Fitting a minibinder to a Nitrospina J domain-containing protein

A helical surface that mixes oily side chains with charged ones poses a chemical problem: a binder has to cover the nonpolar parts without stripping water from charges it cannot pair. The target here, a J domain-containing protein from Nitrospina (possibly just one domain of it), offered such a surface, with aromatic and aliphatic residues lying among lysines and arginines. Every structure and every effect on binding described below came from a predictive model's assessment of the interface, and none was measured.

The target sequence was: MFDKLFDWMKKNEPSKEAPPETAELTPEAKQALIKNWYATLGVPEGSDLGTCRRAWKQLLAKYHKDLISEDDDAQQEASRMTQRINEAYRGLQDELF

The starting binder, 63 residues long, was: SSKLKERLFEVFTKLLEYDDEEVSDDQIQAIIYAMMYVIKNPSKEETNKELLEILEEILKELN

The binder had three helices. Helix 1 lay along the target's L60, H64 and I68, helix 2 ran through the middle of the site, and helix 3 met the target's N-terminal stretch from M1 to K11. A script chose the edits, all in the binder, and each trial was compared with the current lead, which at first was the starting design.

Trial 1 made I32->T, and predicted affinity fell. In helix 2, the isoleucine had rested against the target's L60 and N86. Threonine kept L60, reached T82 and hydrogen-bonded to N86, while the binder's D20 and V23 loosened their hold on target R53. The new hydrogen bond apparently did not repay the loss of nonpolar bulk.

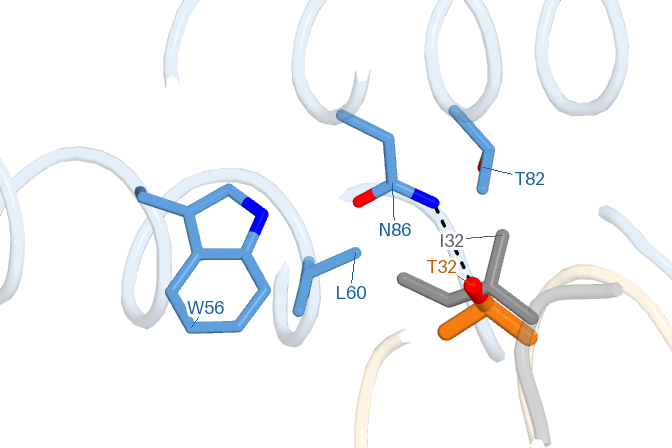
I32->T beside target W56, L60, T82 and N86, with the old side chain gray, the new one orange and target residues blue. Only one of the repeated predictions is pictured each time, with dashes for its possible hydrogen bonds; only those that persist from model to model count as bonds in the text.

Trial 2, I58->F, came out behind in the prediction. This helix 3 isoleucine had nestled among the target's M1, F2 and L5, whereas phenylalanine touched only M1 and F2. A flat, rigid ring probably fitted that spot less well than a branched chain, although both are hydrophobic.

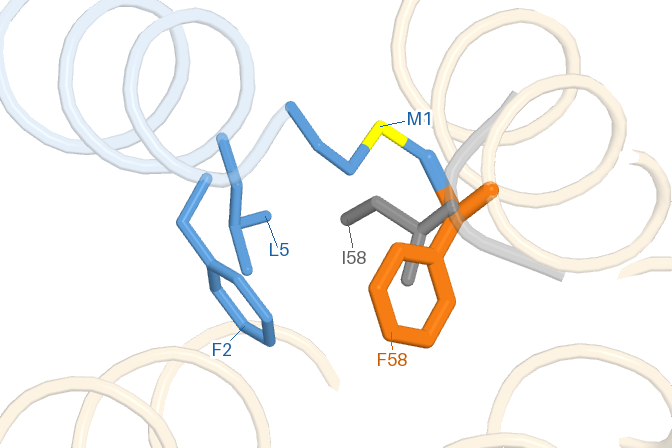
I58->F with target M1, F2 and L5.

Trial 3 tried S24->D, and predicted affinity stayed about level. The loop serine had only grazed target R53, and aspartate found no lasting partner. Placing an acid in the neighborhood of an arginine did not produce a salt bridge, and the edit was not kept.

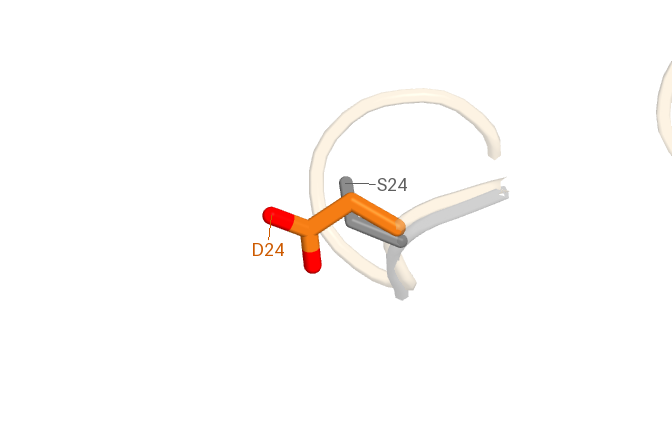
S24->D, with no target residue close enough to be drawn.

Trial 4 combined Y37->F + K40->N + T47->E and was superior by the score. In helix 2, phenylalanine lay against target W8 and N12 just as tyrosine had, and position 40 had no stable contact before or after. In helix 3, glutamate retained the backbone hydrogen bond to W8 but not threonine's snug contact with it. The binder's Q29 also lost a hydrogen bond to target R90. These contacts did not explain the gain, and no single edit could be credited. All three were carried forward in the current lead.

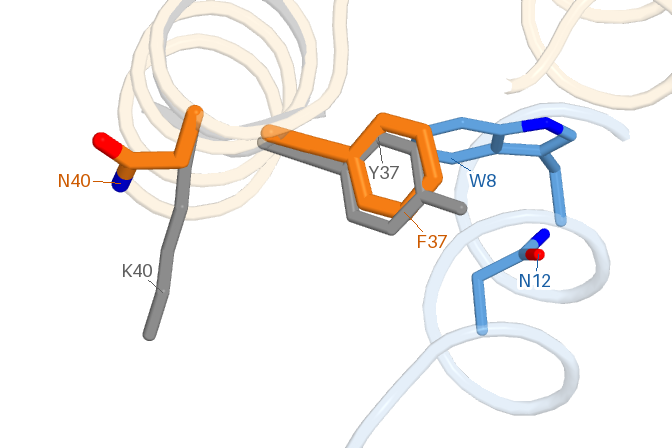
Y37->F + K40->N with target W8 and N12.

In trial 5, Q29->N + A34->V + E57->Q was expected to hurt. In helix 2, the shorter asparagine still touched target W56 but lost glutamine's contact with R90 and its hydrogen bond to N86. Valine added target L5 to alanine's contact with W8. In helix 3, the neutral glutamine met target M1 and gave up the salt bridge to K4. The lost polar pairings may have outweighed the added nonpolar contact.

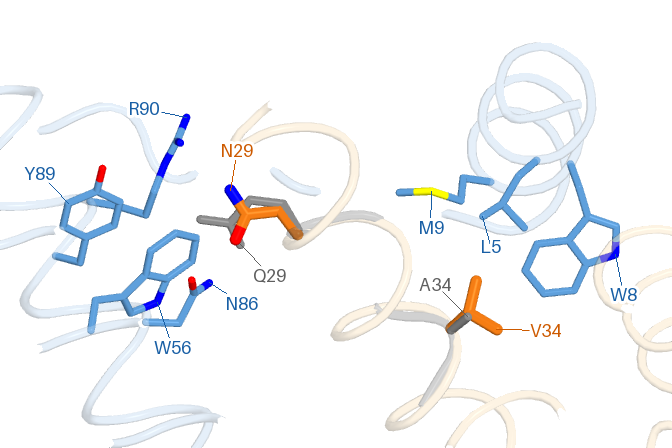
Q29->N + A34->V among target L5, W8, W56, N86 and R90.

With F12->Y in trial 6, predicted affinity rose. The helix 1 ring had touched the target's L60 and H64, and as tyrosine it touched H64 and L67. Nearby, the binder's F9 traded target K65 for L67, T13 settled against H64 and I32 reached T82, though L16 drew away from K57 and A61. No hydrogen bond appeared for the new hydroxyl, so the benefit may have come from reseating the helix over L67. Y12 joined the current lead.

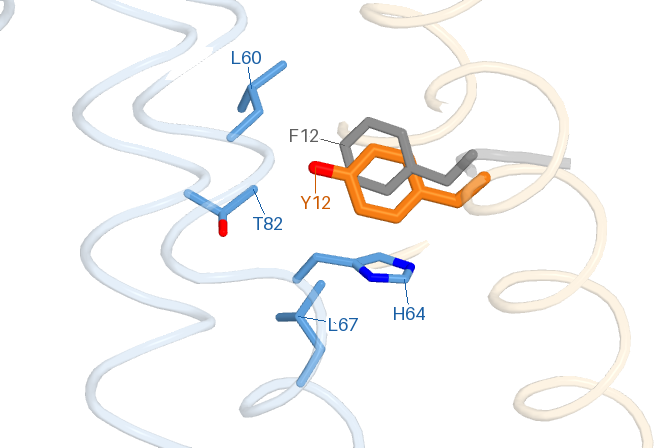
F12->Y with target L60, H64, L67 and T82.

Trial 7, T13->E + Y33->E + M36->L, came out far behind in the prediction. Glutamate at binder position 13 lost threonine's hydrogen bond to target H64. The binder's Y33 had covered target W8, M9 and E13 and hydrogen-bonded to the backbone of N12; its replacement kept only M9 and brought a negative charge close to the target's E13. Leucine preserved methionine's contacts with target S79 and Q83. Exchanging a well-connected ring for a repelled acid was the likeliest cause, though it was not tested alone.

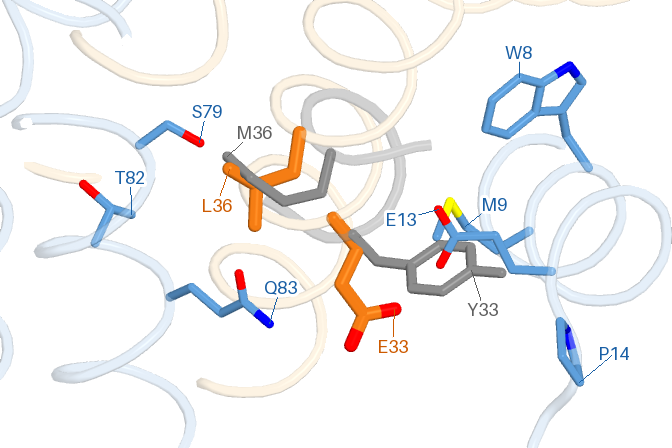
Y33->E + M36->L near target W8, M9, E13, S79 and Q83.

Predicted affinity fell sharply in trial 8, with L15->F + D20->E + E57->K. Phenylalanine in helix 1 touched target F2 as leucine had. The loop aspartate had bridged both R53 and K57 of the target, but the longer glutamate paired only with R53. Lysine at binder position 57 lost the salt bridge to target K4 and found nothing in its place. The pairing of D20 thus seemed to depend on length as well as charge, although the blame could not be divided among the edits.

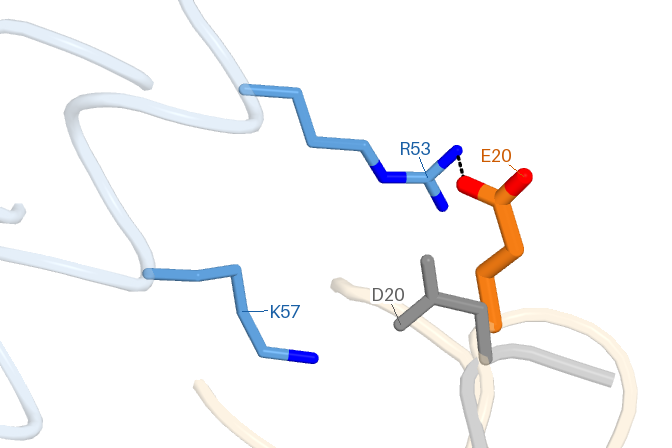
D20->E with target R53 and K57.

Trial 9 introduced F9->M + Y12->L + E50->L and was much inferior by the score. Both helix 1 rings had touched target L67, and neither replacement did: methionine lay against H64, K65 and I68, and leucine against H64 alone. In helix 3, leucine at position 50 touched target W8 at the expense of the salt bridge to K11. Greasy side chains were apparently no substitute for the rings and the ion pair together.

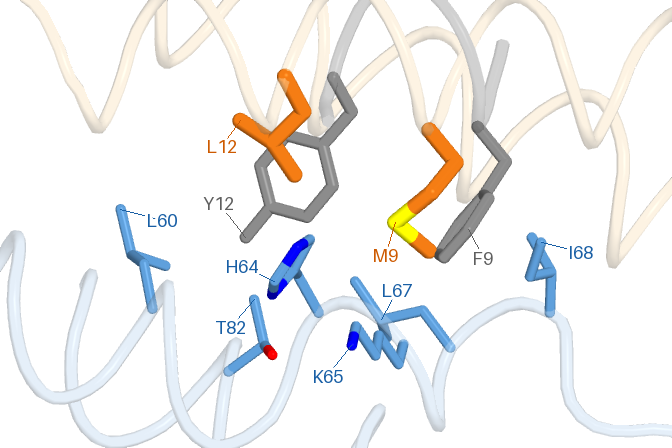
F9->M + Y12->L with target H64, K65, L67 and I68.

Trial 10 repeated I32->T on the current lead, where it was expected to hurt. Isoleucine now spanned the target's L60, T82 and N86. Threonine kept T82 and again hydrogen-bonded to N86, but let go of L60. The same result in two backgrounds suggested that this position favored a larger nonpolar side chain despite its polar neighbors.

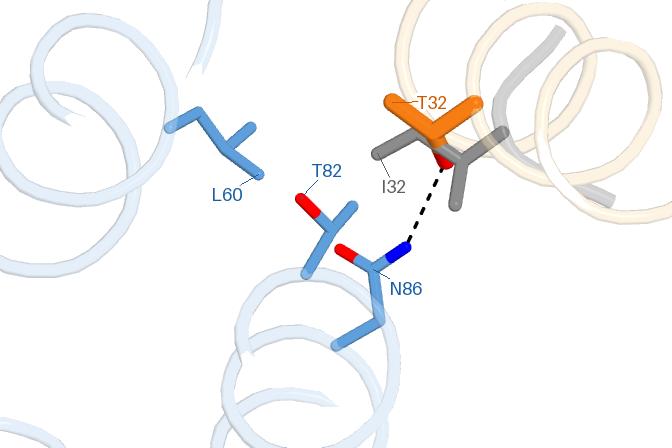
I32->T with target L60, T82 and N86.

Trial 11, K5->R, made little difference in the prediction. The helix 1 lysine had touched target I68 in the starting design but had no persistent contact in the current lead, and neither did arginine. The exchange conserved the charge, and it was not adopted.

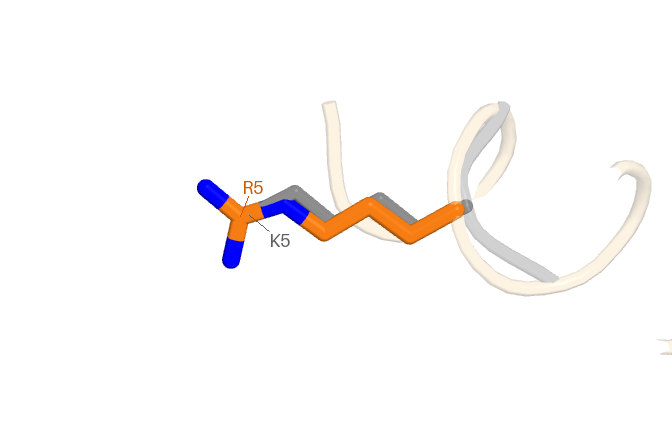
K5->R, with no target residue near enough to be shown.

Trial 12 made F9->V + T13->E + E17->K, all in helix 1, and was inferior by the score. Phenylalanine had stretched across target H64, L67 and I68, while valine reached only I68. Glutamate at binder position 13 touched H64 without threonine's hydrogen bond, and position 17 stayed clear of the target with either charge. A weaker grip around H64 was a plausible explanation.

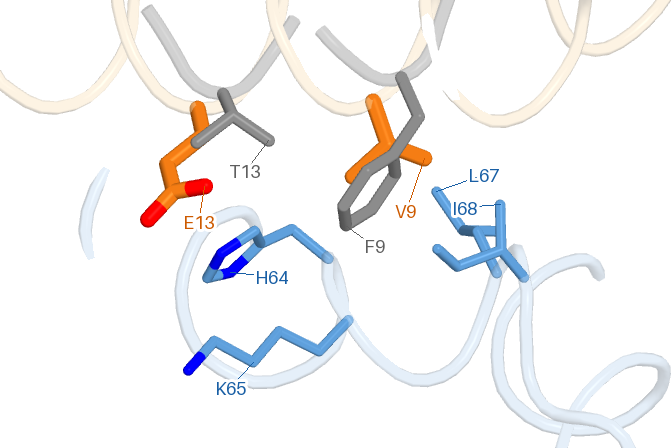
F9->V + T13->E beside target H64, K65, L67 and I68.

Trial 13 took F9->V alone, and predicted affinity fell. Valine again held target I68 and missed H64 and L67. New hydrogen bonds from the binder's V23 backbone to target R53, and from its D25 to target Q93, did not make up the difference. This edit was therefore enough for a predicted loss by itself, probably because valine was too short to cover the patch.

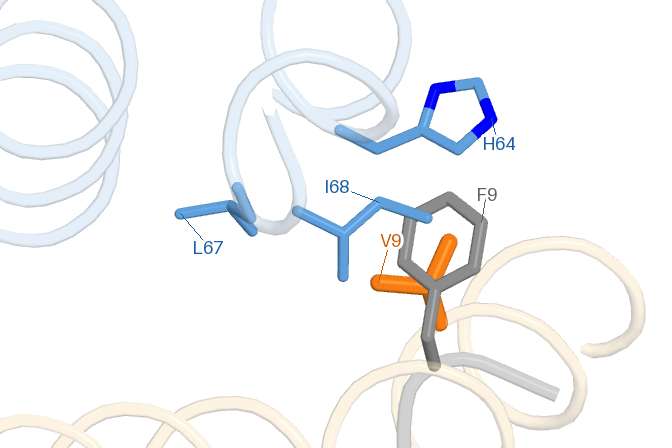
F9->V with target H64, L67 and I68.

In trial 14, E47->Y + E50->D + E57->Y was expected to hurt badly. All three sat in helix 3. Tyrosine at 47 merely brushed target W8, losing the backbone hydrogen bond and a contact with N12. Aspartate at 50 kept the charge but no longer paired with target K11, presumably for lack of reach. Tyrosine at 57 exchanged the salt bridge to target K4 for contact with M1. The helix had shed its polar anchors and gained little in return.

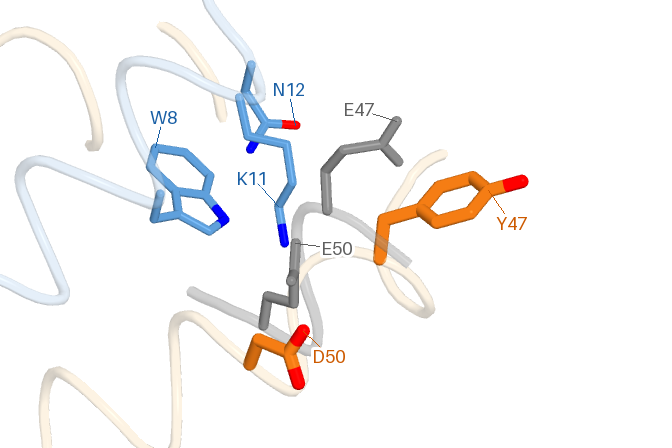
E47->Y + E50->D with target W8, K11 and N12.

Trial 15, F9->W + D25->S + E50->R, came out behind in the prediction. Tryptophan kept target H64 and I68 and hydrogen-bonded to the H64 backbone, but missed L67, as methionine and valine had. At the start of helix 2, serine still touched target W56 and hydrogen-bonded to Y89, but held R53 by a hydrogen bond in place of aspartate's salt bridge. Arginine at 50 abandoned target K11, lay against W8 and approached the like-charged K4. Any of these changes could have contributed.

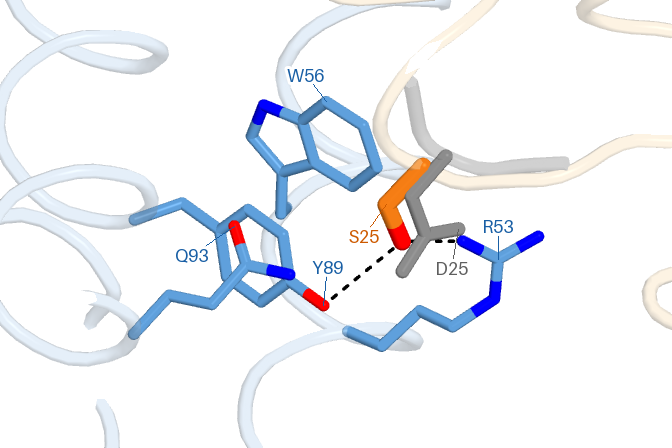
D25->S with target R53, W56, Y89 and Q93.

The edit in trial 16 was A30->K, and predicted affinity fell steeply. The helix 2 alanine had been tucked against the target's L5 and F6. Lysine lost L5, lay along F6 and M9, and put its positive charge near target R90. The binder's D26 and Y33 also came away from target F6 and W8, respectively. Crowding and repulsion probably both counted against a long cation in this small nonpolar space.

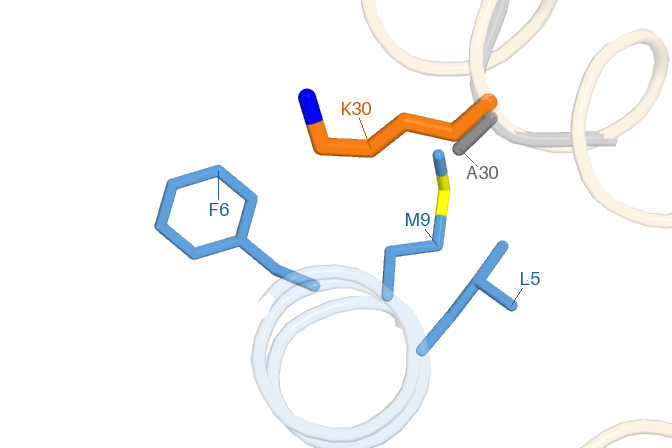
A30->K with target L5, F6 and M9.

Trial 17 combined D25->R + F37->A + E50->K and finished far behind in the prediction. Arginine at 25 formed a salt bridge to target D94 and a hydrogen bond to Q93, but forfeited aspartate's bonds to R53 and Y89 and came close to the positive R90. Alanine scarcely reached target W8, where phenylalanine had covered W8 and N12. Lysine at 50 lost the pairing with target K11. The new ion pair apparently could not offset so much disruption.

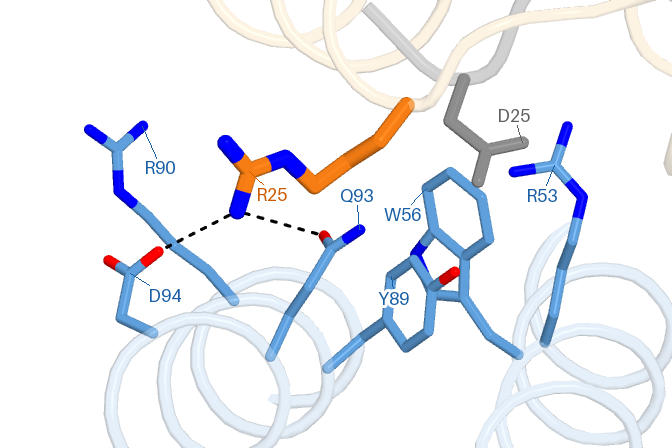
D25->R among target R53, W56, Y89, R90, Q93 and D94.

The best design overall was the one from trial 6, carrying F12->Y + Y37->F + K40->N + T47->E. It was far superior to the start by the score, and its interface was predicted with confidence.

Its sequence was: SSKLKERLFEVYTKLLEYDDEEVSDDQIQAIIYAMMFVINNPSKEEENKELLEILEEILKELN

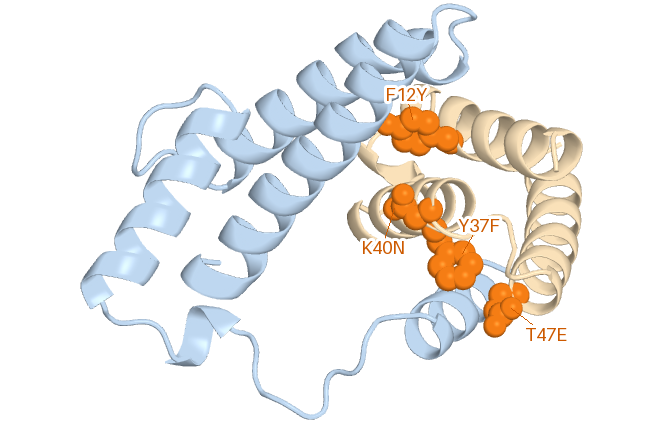
The whole final complex, with the target pale blue, the binder pale orange and the side chains that differ from the start as orange spheres.

The predictions favored a binder with closely fitted nonpolar side chains bordered by acids. Single edits gave the clearest guidance: phenylalanine rather than valine at binder position 9 and tyrosine rather than phenylalanine at 12, both over target H64 and L67; a small alanine at 30 against target L5 and F6; isoleucine at 32 by target L60; and isoleucine at 58 among target M1, F2 and L5.

Combined edits supported the rest less directly. The favored designs kept binder rings at 33 and 37 around target W8, T13 hydrogen-bonded to target H64, and Q29 long enough to reach target N86 and R90. They also placed acids of suitable length opposite the target's bases: D20 for R53 and K57, D25 for R53, E50 for K11 and E57 for K4. Binder positions 5 and 24 tolerated the changes tried. The predictions argued against putting positive charge near target K4 or R90, putting an acid beside target E13, crowding position 30, or giving up a well-fitted nonpolar side chain for a lone hydrogen bond.